A glutamate on a helix near the amino terminus marks one side of this site on phosphoribosyl-AMP cyclohydrolase from Actinomycetes. Beside it lies a nonpolar strip of leucine and isoleucine side chains, bordered by further acidic residues. A minibinder of 71 residues was varied against this surface. All structures and binding outcomes described here were predicted by computation, and none was measured in a laboratory.

Target sequence: MSNELTLETIGDVLERAQFGTDGLLPAIIQQWDTNEVLMLGYMNAEALTRTLTEGRVTFYSRSRQELWRKGDTSGHRQYVRTAALDCDRDALLVGVEQVGPACHTGAHSCFEVDPLVPHQGFSDE

Starting binder sequence: SNEVMTPTQRRLHREIVRIAAENLQAAKKSKKALKQAYKKADYLEKKAKKYDKDKALIIVNILRKFLDAHQ

Computed backbone of the complex, before any changes:
Amino acid sequence: MSNELTLETIGDVLERAQFGTDGLLPAIIQQWDTNEVLMLGYMNAEALTRTLTEGRVTFYSRSRQELWRKGDTSGHRQYVRTAALDCDRDALLVGVEQVGPACHTGAHSCFEVDPLVPHQGFSDE
Amino acid sequence: SNEVMTPTQRRLHREIVRIAAENLQAAKKSKKALKQAYKKADYLEKKAKKYDKDKALIIVNILRKFLDAHQ
């Protein structure tokens, strides 16, 4: 296992990552020191490459059909600390140092915005 | 649903990665090798575009960025 990002390791990641039929890979963004889940975004091959090589998270916007580097407009940058593909290689987990809130609403995590109330009991049926 | 490289696409991708990595290492050793690496990047770009393969083209663009950093 290499601890250095090289052309070979980038090439291997692009070969192994299981992008969907839309060319996108879901990316879970997690606060590097608390493990708080901050948001879910999507990456095409170019976005993944930029994320791994630039030290800042870049997503692909399905609605705008363009790359966007998190924080370029708002200043709420996501500095990459860690990255891993899941066991099926069809999702990415990125540990980030988050500057300011991660969510467009101003919340630190996008998952604070609309909590649900699941049933909290057990059924053995 | 997965997008899987064809055998031809996989061979091209691996070939481009190998050649790019070799030329980047050579470029670190002399100005002549750096000039050769840029010429190789041009060649690899044409090859990648011929097969309409965006992942191979990404590797060529990374090679160029690394070469620019070594000027």

In the starting design, Arg10 and Arg14 on the binder's first helix formed salt bridges with that glutamate, the target's Glu15. The binder's third helix laid Ile58, Ile59, Ile62, Leu63 and Phe66 along the strip formed by the target's Leu7, Ile10 and Leu14. Each round altered the best design so far and was judged against it.

Round 1 made the change H13L in the first helix, and the variant ranked higher. The histidine had rested on the target's Gly11 and hydrogen-bonded to its backbone, whereas leucine lay against the target's Glu15. Nearby, the binder's Val17 and Ala20 met the target's Leu7 as Leu24 and Phe66 left it, and the binder's Lys55 lost a hydrogen bond to the target backbone. A nonpolar side chain may have seated the helix well enough to outweigh the lost hydrogen bonds. H13L was carried forward.

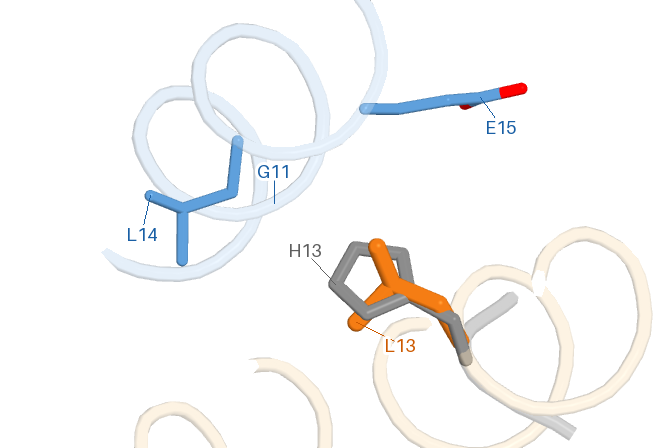
H13L beside the target's Gly11, Leu14 and Glu15, with the old side chain in gray, the new one in orange and target residues in blue. Here and below, any dashes link polar atoms that lie close in one sampled model; only those that persist from model to model count as bonds in the text.

Round 2 combined R10N, Q25N and K55M, and ranked far lower. The binder's Arg10 had held the target's Glu15 by both side chain and backbone, its Gln25 had touched the target's Glu4, and its Lys55 had lain against the target's Leu14 and Phe19. The variant could not be placed reliably on the target. Asparagine lacks arginine's charge and reach, a plausible cause, though any of the changes could have contributed.

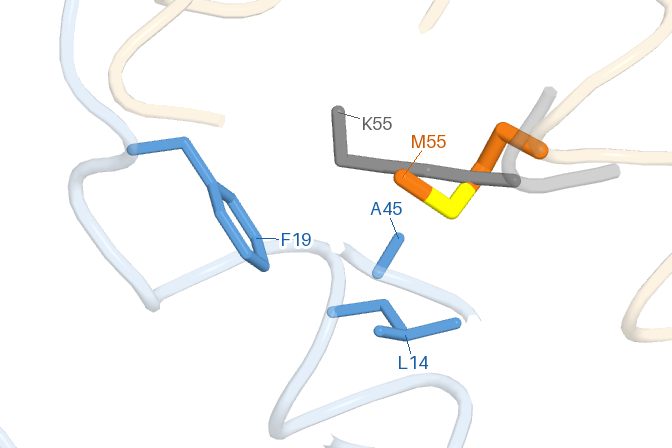
K55M near the target's Leu14, Phe19 and Ala45, with the variant laid onto the earlier design's pose.

With R10F, A20L and L24H in round 3, the binder was far less likely to bind, by the model. All lay in the first helix, where Ala20 had touched the target's Leu7 and Leu24 the target's Asn3 and Glu4. No dependable arrangement of the complex emerged. Phenylalanine could not have kept the salt bridge to the target's Glu15, and leucine may have crowded a space that suited alanine.

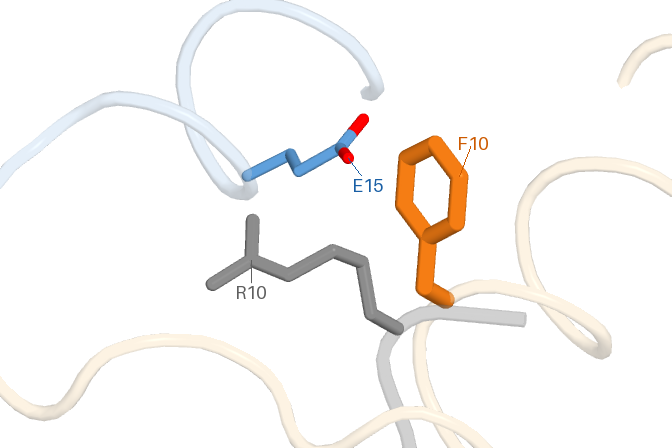
R10F beside the target's Glu15, with the variant superimposed on the earlier pose.

Round 4 paired R14H with L24N and also ranked far lower. The binder's Arg14 had formed a salt bridge with the target's Glu15, which a shorter, mostly neutral histidine would struggle to keep. Asparagine at binder position 24 offered less nonpolar surface to the target's Asn3 and Glu4. Both explanations remained inferences, since the variant's position on the target was uncertain.

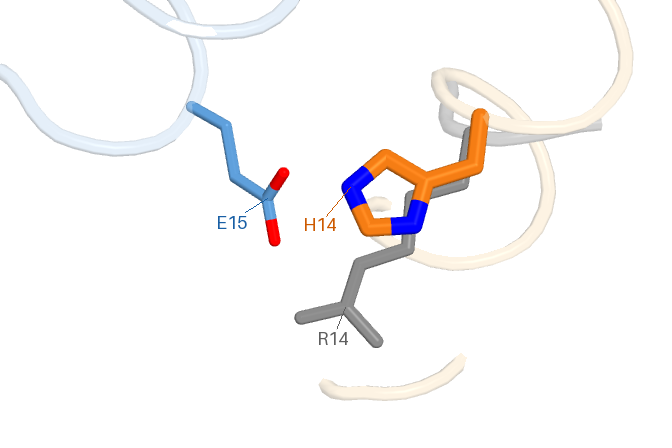
R14H and the target's Glu15, with the variant overlaid on the earlier pose.

R10K and F66V, in round 5, produced a design that ranked far lower. Lysine kept the positive charge and still touched the target's Glu15, but made neither the salt bridge nor the backbone hydrogen bond. Arginine's broad guanidinium group is probably better shaped to make both at once. In the third helix, valine reached the target's Asn3 but not Thr6, where phenylalanine had covered both. The costs of these losses could not be separated.

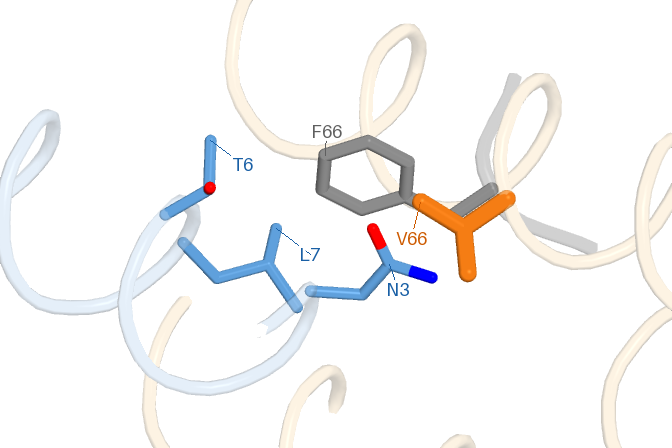
F66V with the target's Asn3, Thr6 and Leu7.

Round 6 tested F66M alone, and the variant ranked lower. Methionine settled against the target's Leu7 and left Asn3 and Thr6, while the binder's Gln25 lost its backbone hydrogen bond with the target's Glu4. Since methionine is also nonpolar, the result suggested that the broad, rigid ring mattered at this end of the target helix. The best design so far still carried only H13L.

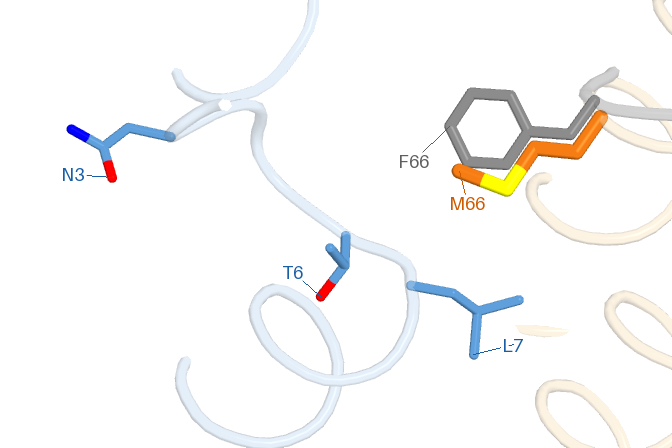
F66M beside the target's Asn3, Thr6 and Leu7.

In round 7, R10A with L24M left the binder far less likely to bind, by the model. Alanine removed the group that had bonded to the target's Glu15, and methionine put a more flexible chain where leucine had met the target's Asn3 and Glu4. The loss of arginine was chemically the more drastic change, but no trustworthy pose was available to apportion the effect.

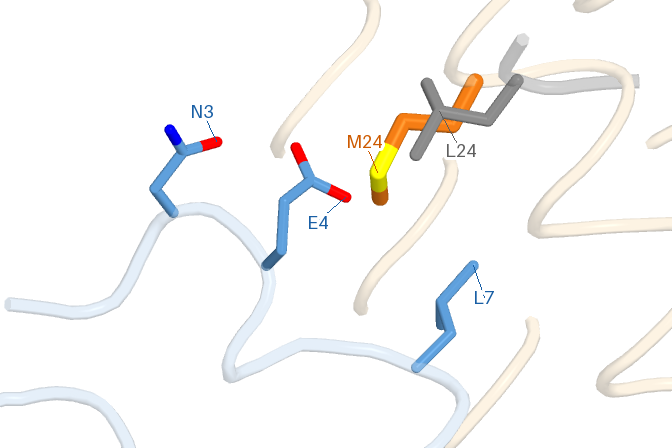
L24M with the target's Asn3, Glu4 and Leu7.

Round 8 introduced S1E and E3R in the binder's opening loop, and the ranking stayed about level. Ser1 had only grazed the target's Thr21, and glutamate there found no lasting partner. Glu3 had lain along the target's Thr21, Asp22 and Gly23, while arginine kept to Thr21 and hydrogen-bonded to its backbone. This edge of the interface seemed tolerant of rearranged charges. Neither change was kept.

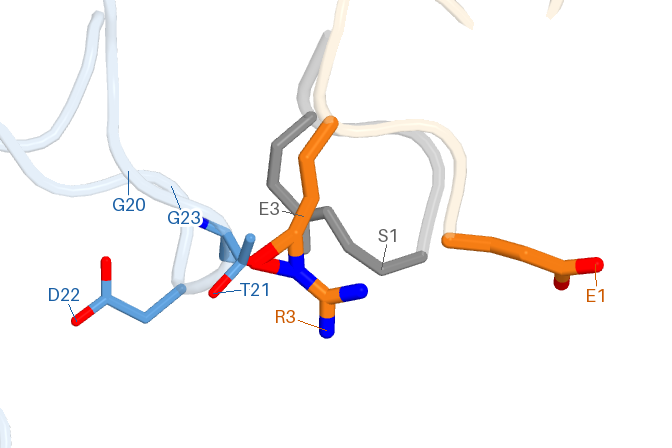
E3R and S1E near the target's Gly20, Thr21, Asp22 and Gly23.

Round 9 brought Q25K and I62L, and the design ranked higher. Lysine stayed against the target's Glu4, placing a positive charge by an acidic patch. Leucine kept isoleucine's contacts with the target's Leu7 and Ile10 but drew back from Thr49. The binder's Leu24 and Phe66 returned to the target's Leu7, replacing Val17 and Ala20 there. Better charge matching, a better nonpolar fit or both could explain the gain, and both changes were carried forward.

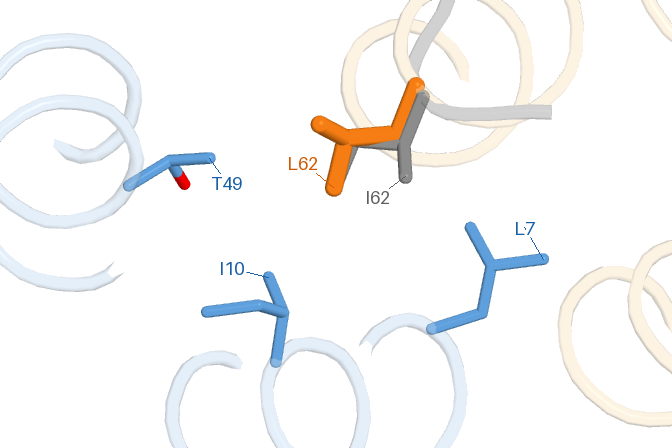
I62L among the target's Leu7, Ile10 and Thr49.

After E3A and L12V in round 10, the binder was more likely to bind, by the model. Its Glu3 had by then no persistent partner, and alanine only brushed the target's Phe19, Gly20 and Thr21. Binder position 12 made no lasting contact with either side chain. Removing a negative charge near an acidic target may have helped, but the contacts explained little. Both changes entered the best design so far.

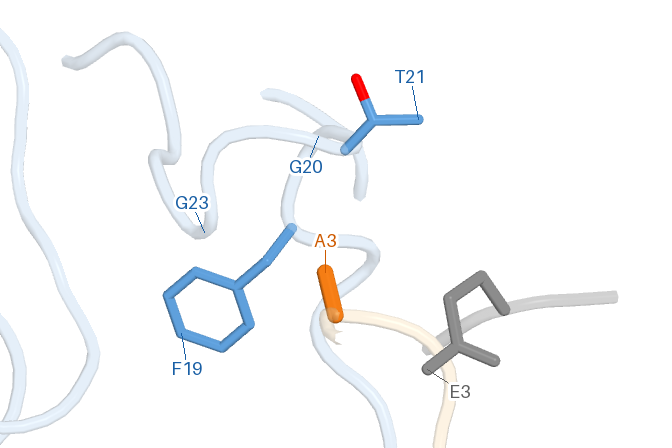
E3A near the target's Phe19, Gly20, Thr21 and Gly23, with the old binder laid onto the new pose.

Round 11, with N2Q and F66Q, ranked far lower. Binder position 2 was free of the target before and after. Phe66, however, had covered the target's Asn3, Thr6 and Leu7, and the polar glutamine held none of them. The binder's Leu24 also slipped from the target's Glu4. Loss of the ring was the likelier cause, in keeping with round 6, although this pair did not isolate it.

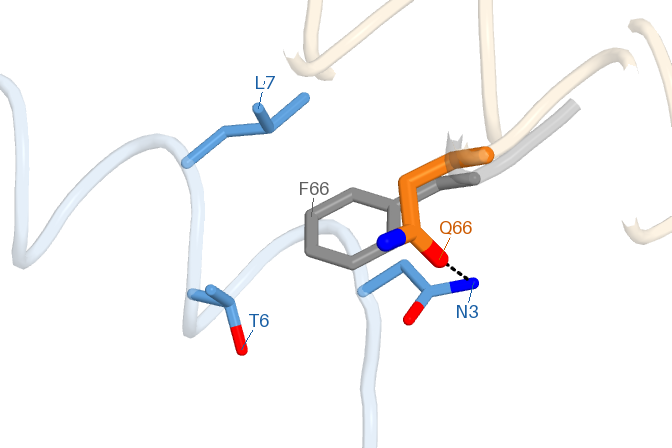
F66Q with the target's Asn3, Thr6 and Leu7.

Round 12 joined E22K, K53N and H70L, and the variant ranked higher. None of these positions engaged the target consistently before or after. Elsewhere, the binder's Lys25 lost a backbone hydrogen bond with the target's Glu4, and its Leu62 a contact with the target's Thr49, both apparently marginal. The contacts therefore did not explain the gain. Replacing glutamate with lysine might have suited the acidic surface from a distance, but that change was not tested alone. All three were kept.

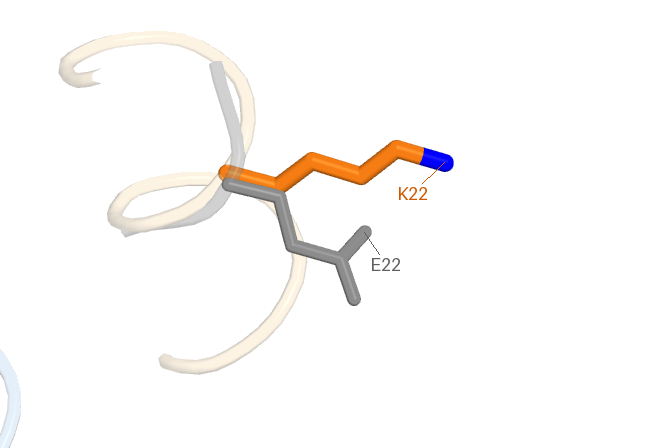
E22K on the binder, with no target residue close enough to be drawn.

I58P, the only change in round 13, ranked about the same. Proline occupied the same patch as isoleucine, against the target's Leu14, Ala45, Glu46 and Thr49. Among other shifts, the binder's Asn61 gained a hydrogen bond to the target's Glu46, and its Ala21 left the target's Glu8. Proline usually disrupts helices, but this position lay near the start of the third helix, where it is more easily accommodated. Isoleucine was retained.

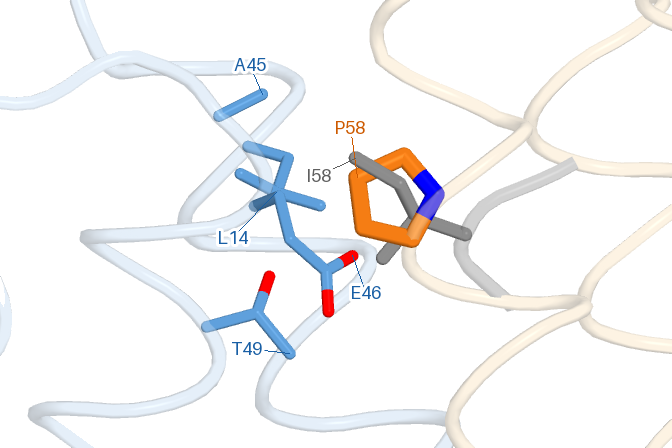
I58P against the target's Leu14, Ala45, Glu46 and Thr49.

Round 14 combined R10K with L62E, and the model rated binding far less likely. Lysine scarcely reached the target's Glu15. Glutamate at binder position 62 abandoned the target's Leu7 and Ile10 for Thr49, as might be expected of a charged group that is costly to bury. The binder's Leu24 and Lys25 also came away from the target's Glu4. Both contacting helices were disturbed, so neither change could be blamed alone.

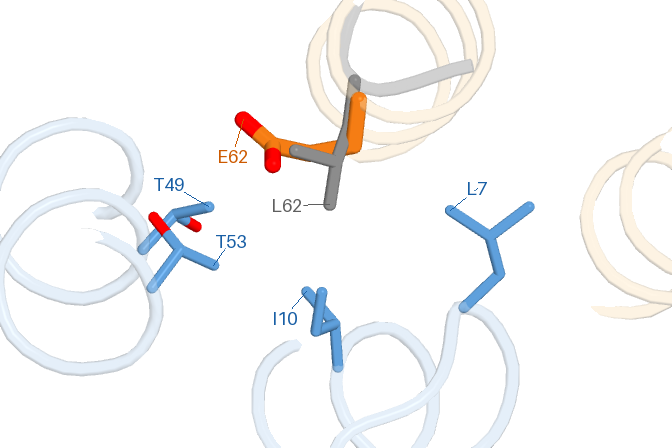
L62E with the target's Leu7, Ile10, Thr49 and Thr53.

In round 15, K25R left the ranking essentially unchanged. Arginine kept lysine's contact with the target's Glu4 and added a salt bridge to the target's Glu8. An ion pair open to solvent often gains little over the interactions with water that it replaces, which may be why this one brought no clear benefit. Lysine stayed in the best design so far.

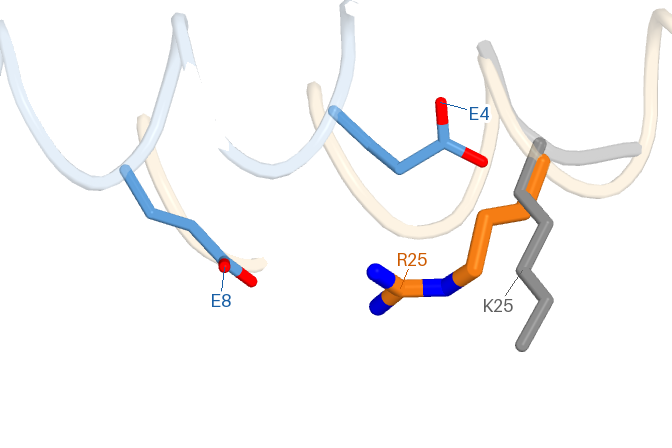
K25R beside the target's Glu4 and Glu8.

Round 16 made R14I and F66G, and the design ranked far lower. Isoleucine still touched the target's Glu15 but could not pair with its charge. Glycine left the target's Asn3, Thr6 and Leu7 without the ring that had covered them, and may also have loosened the binder's third helix. Either loss could have accounted for much of the fall.

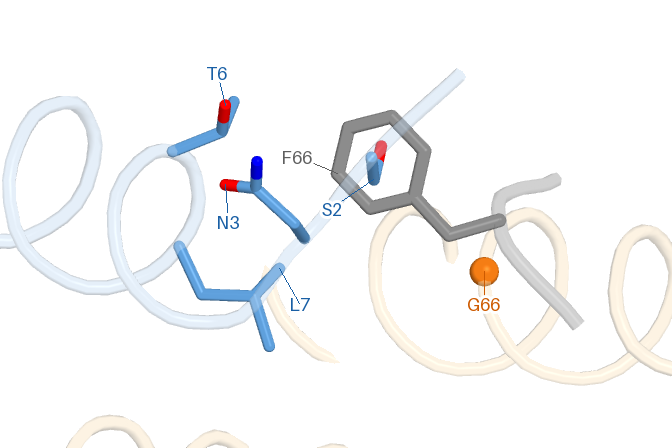
F66G near the target's Ser2, Asn3, Thr6 and Leu7.

With I59R and L62Y in round 17, the binder was far less likely to bind, by the model. Its Ile59 had rested on the target's Ile10, and its Leu62 on the target's Leu7 and Ile10. The variant found no convincing placement. A long charged chain and a bulky phenol probably fitted poorly where compact aliphatic groups had met the nonpolar strip.

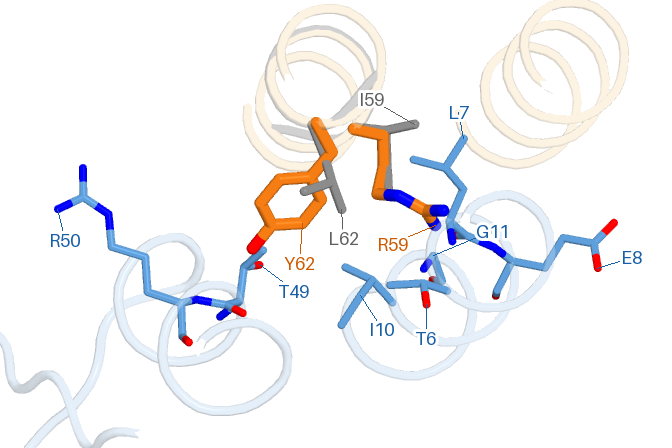
I59R and L62Y near the target's Leu7, Ile10, Gly11 and Thr49, with the variant superimposed on the earlier pose.

The best design overall was that of round 12, which carried E3A, L12V, H13L, E22K, Q25K, K53N, I62L and H70L. It ranked far higher than the starting design, and its interface was predicted with confidence.

Final binder sequence: SNAVMTPTQRRVLREIVRIAAKNLKAAKKSKKALKQAYKKADYLEKKAKKYDNDKALIIVNLLRKFLDALQ

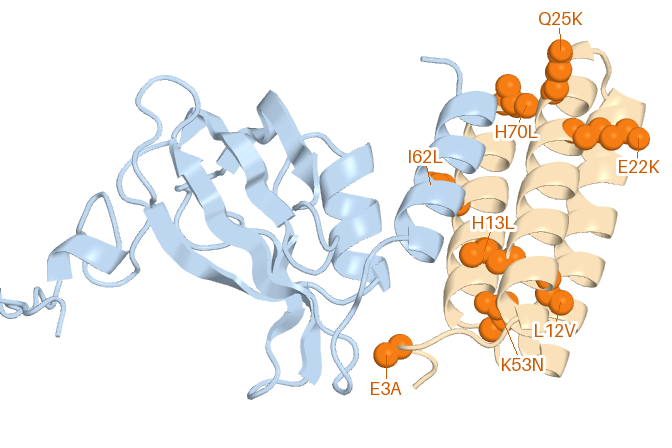
The whole final complex, with the target in pale blue, the binder in pale orange and side chains that differ from the start as orange spheres.

The predictions favored a binder that covered the target's nonpolar strip and met the surrounding glutamates with positive charge. On the first helix, this meant arginine at positions 10 and 14 and leucine at 13, all against the target's Glu15. Farther along, the binder's Leu24 lay on the target's Asn3, Glu4 and Leu7, with its Lys25 and Lys28 beside that same Glu4. On the third helix, the favored design had aliphatic side chains at 58, 59 and 62 over the target's Leu14, Ile10 and Leu7, a lysine at 65 paired with the target's Glu54, and phenylalanine at 66 across the target's Asn3, Thr6 and Leu7. Proline at 58, arginine at 25 and altered charges in the opening loop were tolerated.

The predictions argued against giving up the ring at binder position 66, even for methionine. They also disfavored every variant that replaced the binder's Arg10, even with lysine, replaced its Arg14 or Leu24, or put charged or bulky polar groups at 59 or 62, although those changes were only ever tested alongside others.